Engineer: The target is the Replication initiator A N-terminal domain-containing protein from Lachnospiraceae.

Target sequence: MMDYFYNTQAEQFASVEIPKELLTGKSFSSLSASAKMLYAVLLDRMREAKRHNWYDEENRVYIIYPLRKLEEDISFSRHTIIDCMNELEEFGLIYKLQAKGKPSKIYVKNFNRRRMFQLIG

Starting minibinder: QIRFGEDAKPYSKPELIEILDAIGSDPANFEAIRKELIKYAGDPPGIPRSVEVTDPKGRTRTLYYKINADGTVSLQIN

A model of the two together, with the target as the first chain:
Amino acid sequence: MMDYFYNTQAEQFASVEIPKELLTGKSFSSLSASAKMLYAVLLDRMREAKRHNWYDEENRVYIIYPLRKLEEDISFSRHTIIDCMNELEEFGLIYKLQAKGKPSKIYVKNFNRRRMFQLIG
Amino acid sequence: QIRFGEDAKPYSKPELIEILDAIGSDPANFEAIRKELIKYAGDPPGIPRSVEVTDPKGRTRTLYYKINADGTVSLQIN
């Protein structure tokens, strides 16, 4: 089951860790290794959310990551990045919200297999 | 020597790119780290370990990893 990150949940990523199940879990076997690693890059960017106030009207955390900046930040070609983004979206690990004339909001989904991203308290 | 430092970010952007190259672009490297994570799944968390991988230029690199109690894996590359 996949959900959004809410409120302060993304603040739990003061340092980005790769979920072990993404690498070892059979349920993720249809994702390419490249797509899995791109997910880790997007997850890492979520730690910028507080500084950029990337919260929607329902307090869900999103990121802004323009394709040009992704190309600068990682070694993948533009076409590879697009393919990996499509894999992640089709799988349900991200959701992209497009608005005319504005950068896409990317919601990175929290797969809560072991409650590793649950709020405490 | 343990490269997992004090605080903040466990790796930088150049390190992220190198990890992506080591794991994401070569199925043999991905399978190597996957086997390590399965092999040590029953061990106490937080133990720093390493595995050798081959980067796209044919160089042997050391991929450092640590399985954390929260279900994540910390990764670094030399």
């Amino acid at each position: 089951m996949m959900d959004y990150f809410y409120n302060t949940q993304a603040e739990q990523f003061a340092s980005v860790e790769i979920p072990k199940e993404l690498l070892t879990g059979k349920s993720f076997s249809s994702l390419s290794a490249s797509a899995k690693m791109l997910y880790a890059v997007l997850l890492d960017r979520m730690r910028e959310a507080k500084r950029h106030n990337w919260y929607d009207e329902e307090n869900r955390v999103y990121i802004i990551y323009p394709l040009r900046k992704l190309e600068e930040d990682i070694s993948f070609s533009r076409h590879t990045i697009i393919d990996c983004m499509n894999e992640l979206e089709e799988f349900g690990l991200i959701y992209k919200l497009q608005a005319k004339g504005k950068p896409s909001k990317i919601y990175v989904k929290n797969f809560n297999r072991r409650r590793m991203f649950q709020l405490i308290g | 020597q343990i490269r997992f430092g004090e605080d903040a970010k466990p790796y930088s952007k150049p390190e992220l790119i190198e990890i992506l190259d080591a794991i994401g672009s070569d199925p043999a490297n991905f399978e190597a780290i996957r086997k390590e994570l399965i092999k040590y799944a029953g061990d106490p968390p937080g133990i720093p370990r390493s595995v050798e991988v081959t980067d796209p230029k044919g160089r042997t690199r050391t991929l450092y990893y640590k399985i954390n109690a929260d279900g994540t894996v910390s990764l670094q590359i030399n």

Analyst: The structures and the effects on binding are all computational predictions, not measurements.

Engineer: Is weaker binding predicted from changing the binder's isoleucine 23 to arginine?

Analyst: Yes, much weaker binding is predicted. Ile23, in the first helix, rests against the target's Met37. The arginine design cannot be placed reliably on the target, so its contacts are unknown, but a charged group probably suits that nonpolar neighbour poorly.

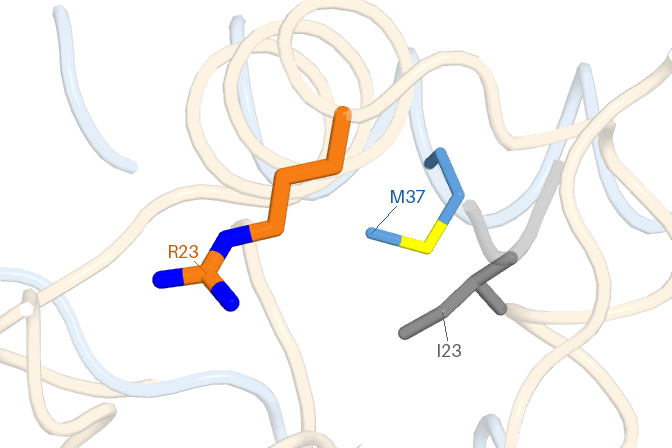
Isoleucine 23 to arginine near target Met37, overlaid on the earlier pose, with the old side chain gray, the new one orange and target residues blue. In every panel, a dashed line is a polar contact in that particular model; some don't hold up in repeat predictions, and the text doesn't count them.

Engineer: What's the verdict on serine 74 to lysine, in the binder's third strand?

Analyst: Unfavourable, with weaker predicted binding. Ser74 hydrogen-bonds to the target's Glu17. Lysine lies against target Ser15 and Glu17 but forms neither that bond nor a salt bridge. A short, well-placed hydroxyl seems more useful here than an opposite charge on a long chain.

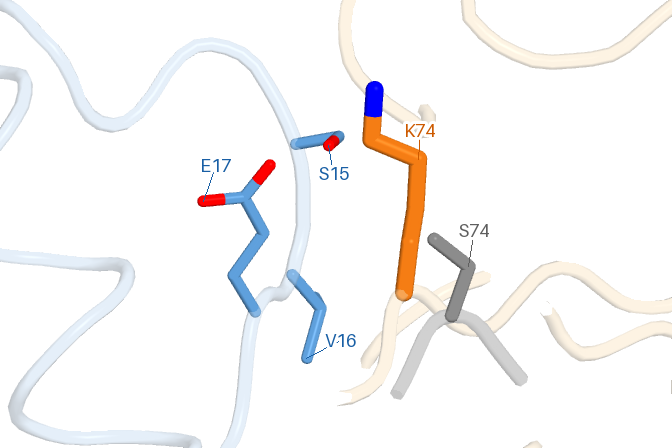
Serine 74 to lysine, with target Ser15, Val16 and Glu17.

Engineer: Is leucine 75 to lysine, next along the strand, likely to strengthen binding?

Analyst: No, it is predicted to weaken it greatly. Leu75 sits against the target's Ile18, and with lysine no dependable binding arrangement emerges. The likely cost is trading a hydrophobic partner for a charge that prefers water.

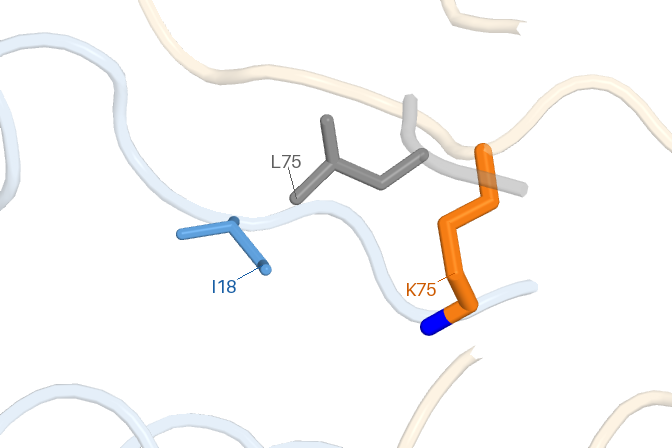
Leucine 75 to lysine, overlaid on the earlier pose beside target Ile18.

Engineer: Is weaker binding expected with alanine 8 to threonine?

Analyst: No, comparable binding is expected. In this binder loop, alanine only grazes the target's Arg47 and threonine only grazes its Ala14, so neither appears to contribute much. The starting sequence remains the working design.

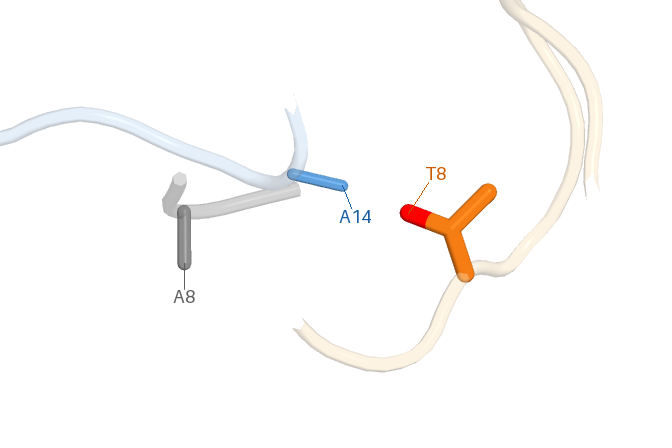
Alanine 8 to threonine near target Ala14, with the old binder overlaid on the new pose.

Engineer: What's the verdict on glutamate 18 to lysine, in the binder's first helix?

Analyst: Favourable: predicted binding improves greatly, and this becomes the working design. Glu18 has no steady partner, whereas lysine hydrogen-bonds to the backbone of target Glu72 and lies along Ile74 and Ser75. Lysine can donate to a backbone carbonyl, and its charge plausibly suits a target stretch containing Glu72 and Asp73.

The binder also shifts. Its Gln1 gains a backbone hydrogen bond with target Phe13, and its Arg3 and Pro10 settle against that same residue. Meanwhile, binder Ile17 leaves target Asp73 and Ile74, and binder Asp21 loses its bond to target Ser75. The benefit may come from the whole rearrangement.

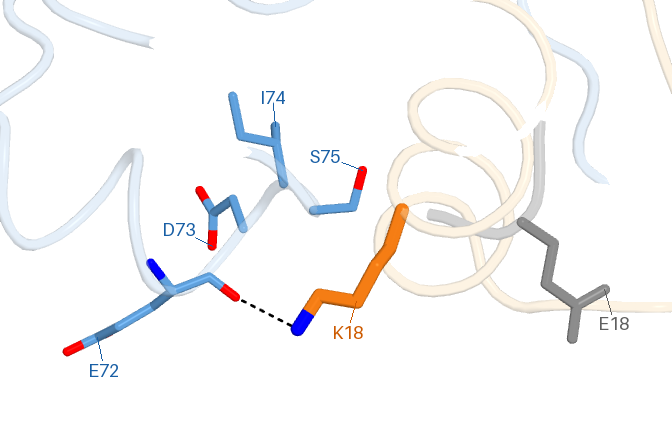
Glutamate 18 to lysine near target Glu72 through Ser75, with the old binder overlaid on the new pose.

Engineer: With Lys18 in place, is serine 25 to leucine likely to strengthen binding?

Analyst: No, it is expected to weaken it severely. Ser25, in the first helix, nestles against the target's Ser34 and Phe76. The leucine design has no trustworthy placement, so crowding by the larger side chain is only a possible explanation.

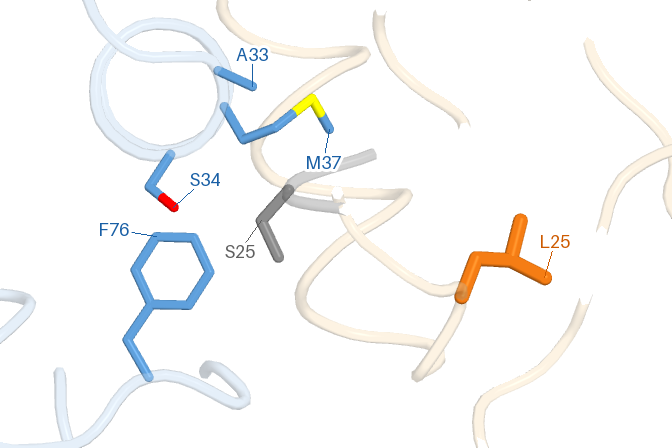
Serine 25 to leucine, overlaid on the earlier pose with target Ala33, Ser34, Met37 and Phe76.

Engineer: Is weaker binding predicted for glutamine 1 to methionine, at the binder's N terminus?

Analyst: Yes, far weaker binding is predicted. Gln1 pairs its backbone with that of target Phe13 and hydrogen-bonds to target Ser15. With methionine, the binder's position becomes uncertain. Losing the polar amide may matter, though there are no reliable new contacts to confirm that.

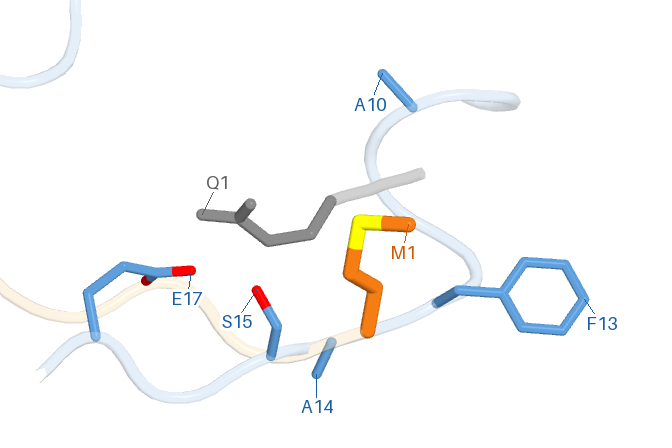
Glutamine 1 to methionine, overlaid on the earlier pose with target Ala10, Phe13, Ala14, Ser15 and Glu17.

Engineer: What's the verdict on glutamine 1 to histidine?

Analyst: Unfavourable, with weaker predicted binding. Histidine keeps neither bond to target Phe13 and Ser15 and finds no lasting replacement. Polarity alone appears insufficient, perhaps because the ring fits this spot poorly.

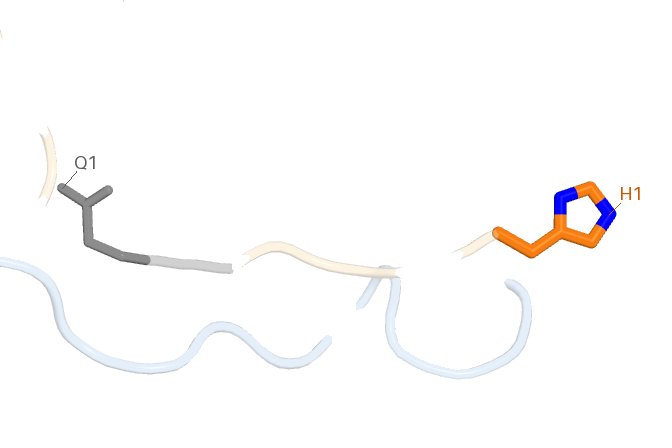
Glutamine 1 to histidine, with the old binder overlaid on the new pose.

Engineer: Is isoleucine 2 to methionine, in the same loop, likely to strengthen binding?

Analyst: No, it is predicted to weaken it. Ile2 rests on the target's Ala10, while methionine merely brushes its Phe13. Binder Gln1 and Pro10 also lose their hold on Phe13, suggesting that the branched isoleucine helps position the surrounding segment.

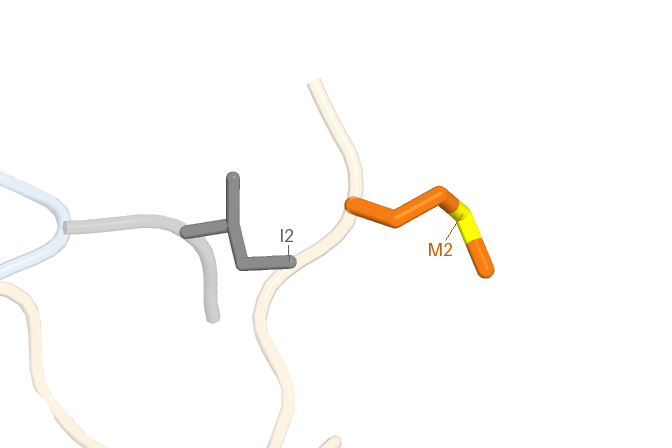
Isoleucine 2 to methionine, with the old binder overlaid on the new pose.

Engineer: Is the lysine 18 to phenylalanine design expected to bind less well than the working design?

Analyst: Yes, much weaker binding is expected. The ring cannot reproduce lysine's hydrogen bond to the target's Glu72 backbone and makes no consistent contact. The binder moves, bringing its Leu37 against target Lys20 but pulling its Gln1, Arg3 and Pro10 off target Phe13.

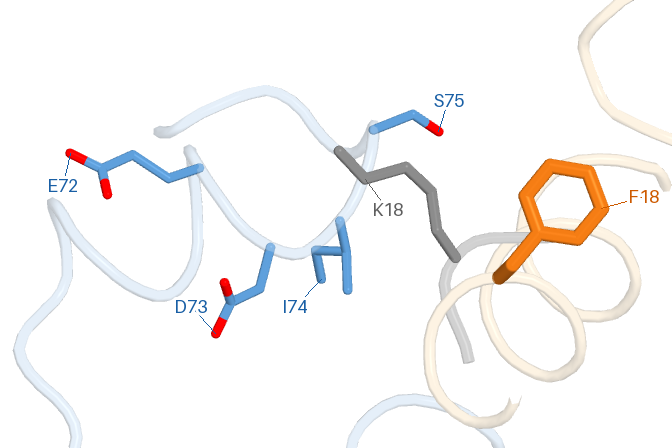
Lysine 18 to phenylalanine, with target Glu72, Asp73, Ile74 and Ser75.

Engineer: What's the verdict on arginine 34 to phenylalanine, in the binder's second helix?

Analyst: Strongly unfavourable for predicted binding. Arg34 lies across the target's Leu23 and Thr24, whereas phenylalanine only skims Leu23. As the binder shifts, its Gln1 and Arg3 lose target Phe13, and its Lys13 loses a bond to the target's Ser15 backbone. A long, flexible chain may follow this surface better than a rigid ring.

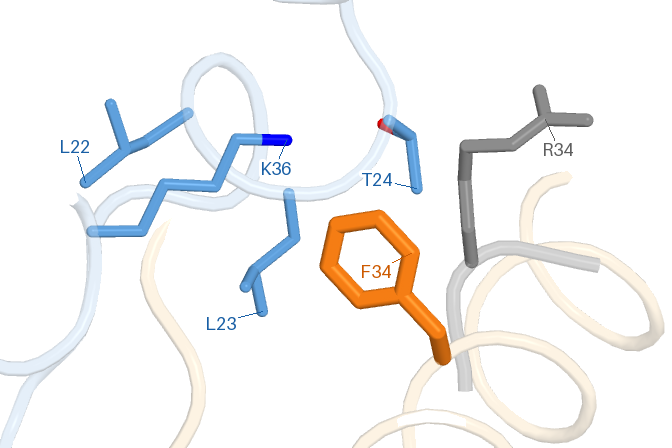
Arginine 34 to phenylalanine, with target Leu22, Leu23, Thr24 and Lys36.

Engineer: Is alanine 22 to isoleucine, in the first helix, likely to strengthen binding?

Analyst: No, it is predicted to weaken it sharply. The backbone of Ala22 hydrogen-bonds to target Ser75, a close approach that a bulkier residue may prevent. Isoleucine holds no steady contact. In the shifted complex, binder Lys13 gains a hydrogen bond to target Tyr65 and a salt bridge with Asp73, but nears the target's like-charged Arg45. The grip on target Phe13 is lost too.

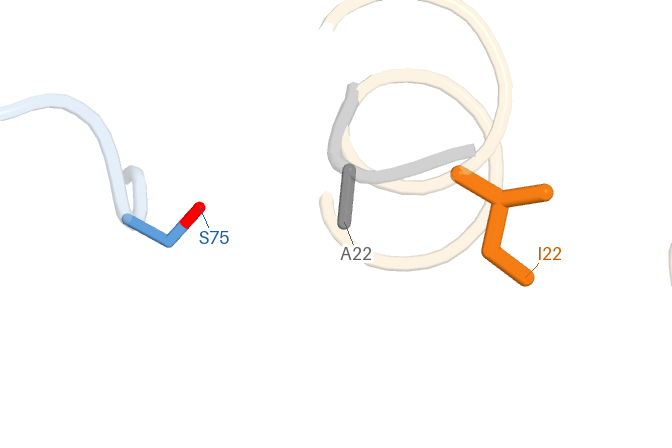
Alanine 22 to isoleucine, with target Ser75.

Engineer: Is weaker binding expected with lysine 18 to leucine?

Analyst: Yes, a large loss is predicted. Leucine gives up lysine's contacts with target Glu72, Ile74 and Ser75. The binder resettles with its Tyr11 on target Ser15, its Lys13 paired with target Asp73 and its Leu16 on target Asp44, but again releases target Phe13. Since both nonpolar replacements fare poorly, lysine's advantage seems to go beyond removing glutamate's negative charge.

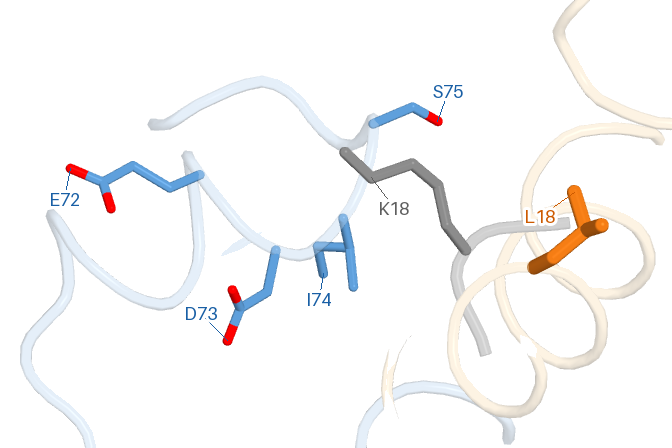
Lysine 18 to leucine, with target Glu72, Asp73, Ile74 and Ser75.

Engineer: What's the verdict on isoleucine 33 to leucine, in the second helix?

Analyst: Favourable: predicted binding improves greatly, and the substitution joins Lys18 in the working design. Ile33 has no stable contact with the target, but leucine reaches its Leu23. Moving the branch point outward apparently lets the same hydrophobic bulk meet that surface.

Elsewhere, binder Pro14 gains contact with target Asp73, and binder Ile17 with target Met37 and Ile74. Binder Lys13 moves clear of the like charge on target Arg47. Binder Lys18, however, loses its bond to target Glu72 and its contact with Ile74, so those interactions appear dispensable in this design.

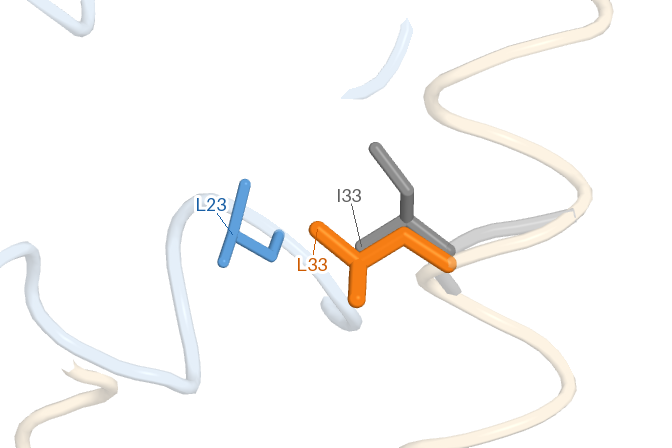
Isoleucine 33 to leucine near target Leu23, with the old binder overlaid on the new pose.

Engineer: On that working design, is glycine 71 to aspartate likely to strengthen binding?

Analyst: No, it is predicted to be neutral, and it is not carried forward. This third-strand position keeps its backbone hydrogen bond with target Lys20, and aspartate adds a salt bridge to target Arg115. The cost of drawing both charges away from water may cancel their attraction.

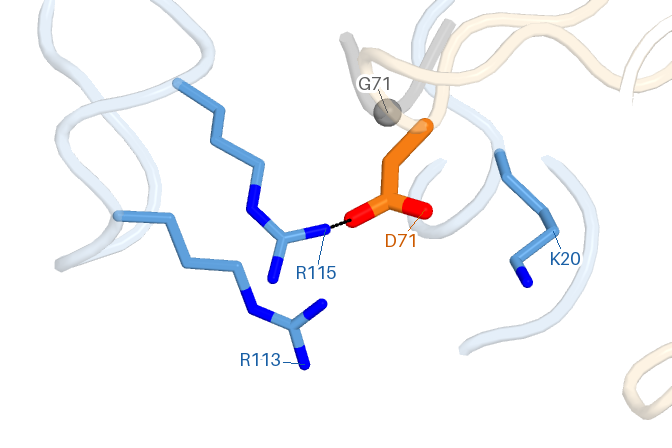
Glycine 71 to aspartate, with target Lys20, Arg113 and Arg115.

Engineer: Is weaker binding predicted for glutamine 1 to aspartate?

Analyst: No, comparable binding is predicted, and Gln1 stays. Glutamine here hydrogen-bonds to target Gln12, Phe13 and Ser15. Aspartate instead rests against target Phe13 and Ala14, while binder Pro10 picks up target Glu11, which may compensate. Glutamine's bonds therefore look replaceable, although the methionine and histidine designs lack Leu33 and are not directly comparable.

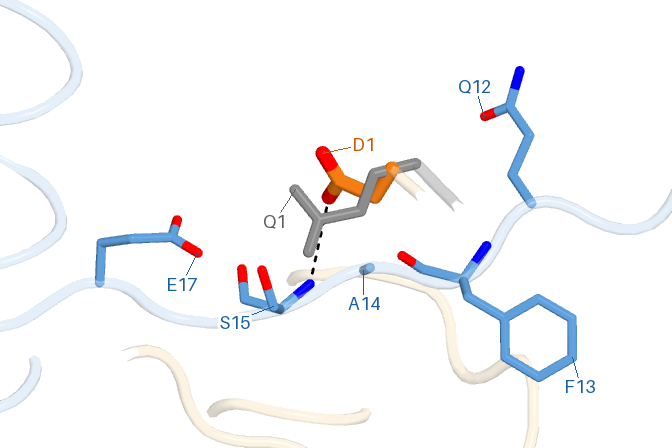
Glutamine 1 to aspartate, with target Gln12 through Ser15 and Glu17.

Engineer: What's the verdict on leucine 16 to alanine, in the first helix?

Analyst: Unfavourable, with weaker predicted binding. Leu16 covers the target's Ala14, Ser15 and Val16, while alanine scarcely reaches Ala14 and Val16. The binder shifts, breaking its Gln1 bonds to target Phe13 and Ser15 and its Arg3 contact with Phe13. Leucine's bulk probably supports this stretch of the target.

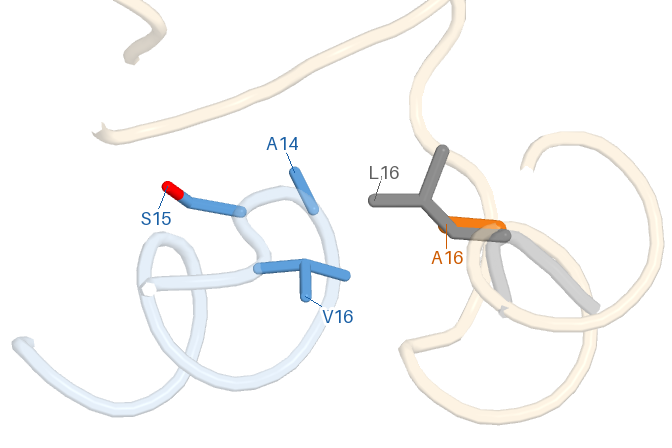
Leucine 16 to alanine, with target Ala14, Ser15 and Val16.

Engineer: Is alanine 41 to leucine, in a binder loop, likely to strengthen binding?

Analyst: No, it is expected to weaken it greatly. Leucine presses against target Lys20, which alanine only brushes, but the binder moves. Its Asp21, Ile23 and Gly24 gain contacts with target Ser75, Met37 and Ser34 respectively, while its N-terminal segment loses target Phe13 and Ser15. The extra local contact seems to cost a better overall fit.

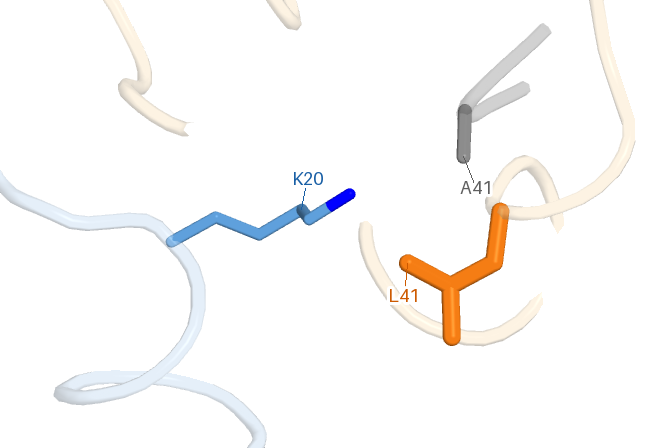
Alanine 41 to leucine, with target Lys20.

Engineer: Is weaker binding expected with isoleucine 17 to lysine, in the first helix?

Analyst: Yes, far weaker binding is expected. Ile17 sits on a hydrophobic cluster of target Met37, Ile74 and Phe76. Lysine touches target Ile74 and Ser75 instead, plausibly because its charge is unwelcome in that cluster. The shifted binder places its Tyr11 on target Val16 and pairs its Lys13 with target Asp73, but loses its N-terminal contacts with target Phe13 and Ser15.

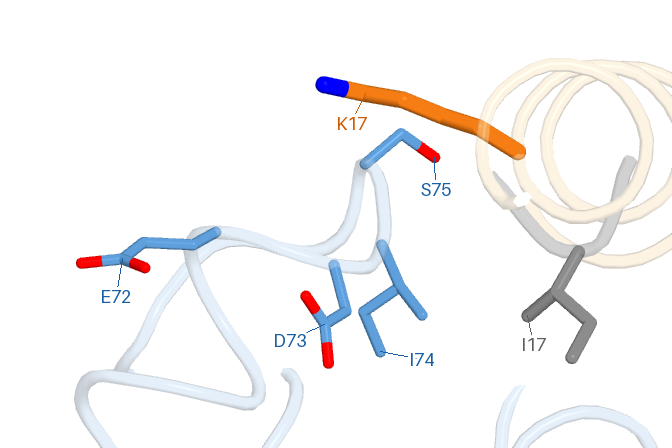
Isoleucine 17 to lysine near target Glu72 through Ser75, with the old binder overlaid on the new pose.

Engineer: Which design comes out best overall?

Analyst: The one combining glutamate 18 to lysine with isoleucine 33 to leucine. It is predicted to bind far better than the start, and its interface is modelled with confidence.

Final sequence: QIRFGEDAKPYSKPELIKILDAIGSDPANFEALRKELIKYAGDPPGIPRSVEVTDPKGRTRTLYYKINADGTVSLQIN

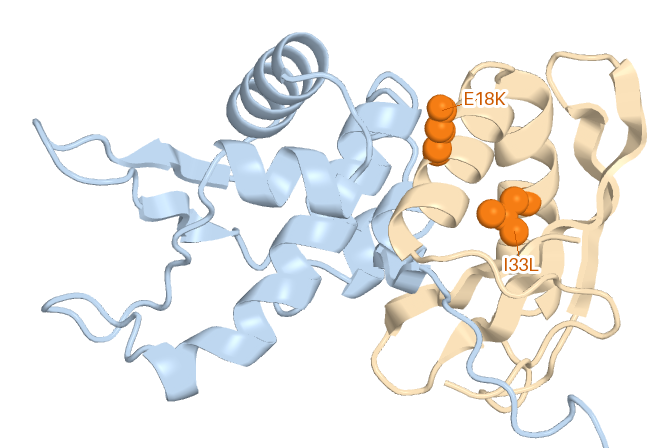
The whole final complex, with the target pale blue, the binder pale orange and the substituted Lys18 and Leu33 side chains as orange spheres.

Engineer: What does this target want from a binder?

Analyst: The predictions favor well-fitted hydrophobic side chains on two binder helices. In the first, Leu16 covers target Ala14 through Val16, Ile17 meets target Met37, Ile74 and Phe76, and Leu20 spans target Val16 and Met37. In the second, Phe30, Leu33, Leu37 and Ile38 gather around target Leu23 and Thr24, alongside the binder's flexible Arg34.

They also favor strand pairing, with the backbones of binder Gly71, Val73 and Leu75 bonded to target Lys20, Ile18 and Val16, and the binder's short Ser74 bonded to target Glu17. Binder Lys13 forms a salt bridge with target Asp44, and binder Asp21 hydrogen-bonds to target Ser34. At binder position 18, lysine is preferred to glutamate, leucine or phenylalanine. Keeping the binder's N-terminal segment against target Phe13 accompanies the better designs, with either glutamine or aspartate at position 1.

On the binder, the predictions argue against positive charges at positions 17, 23, 74 and 75, extra bulk at 22, 25 and 41, phenylalanine at 34, and trimming Leu16. They favor an added contact only when the rest of the interface stays well seated.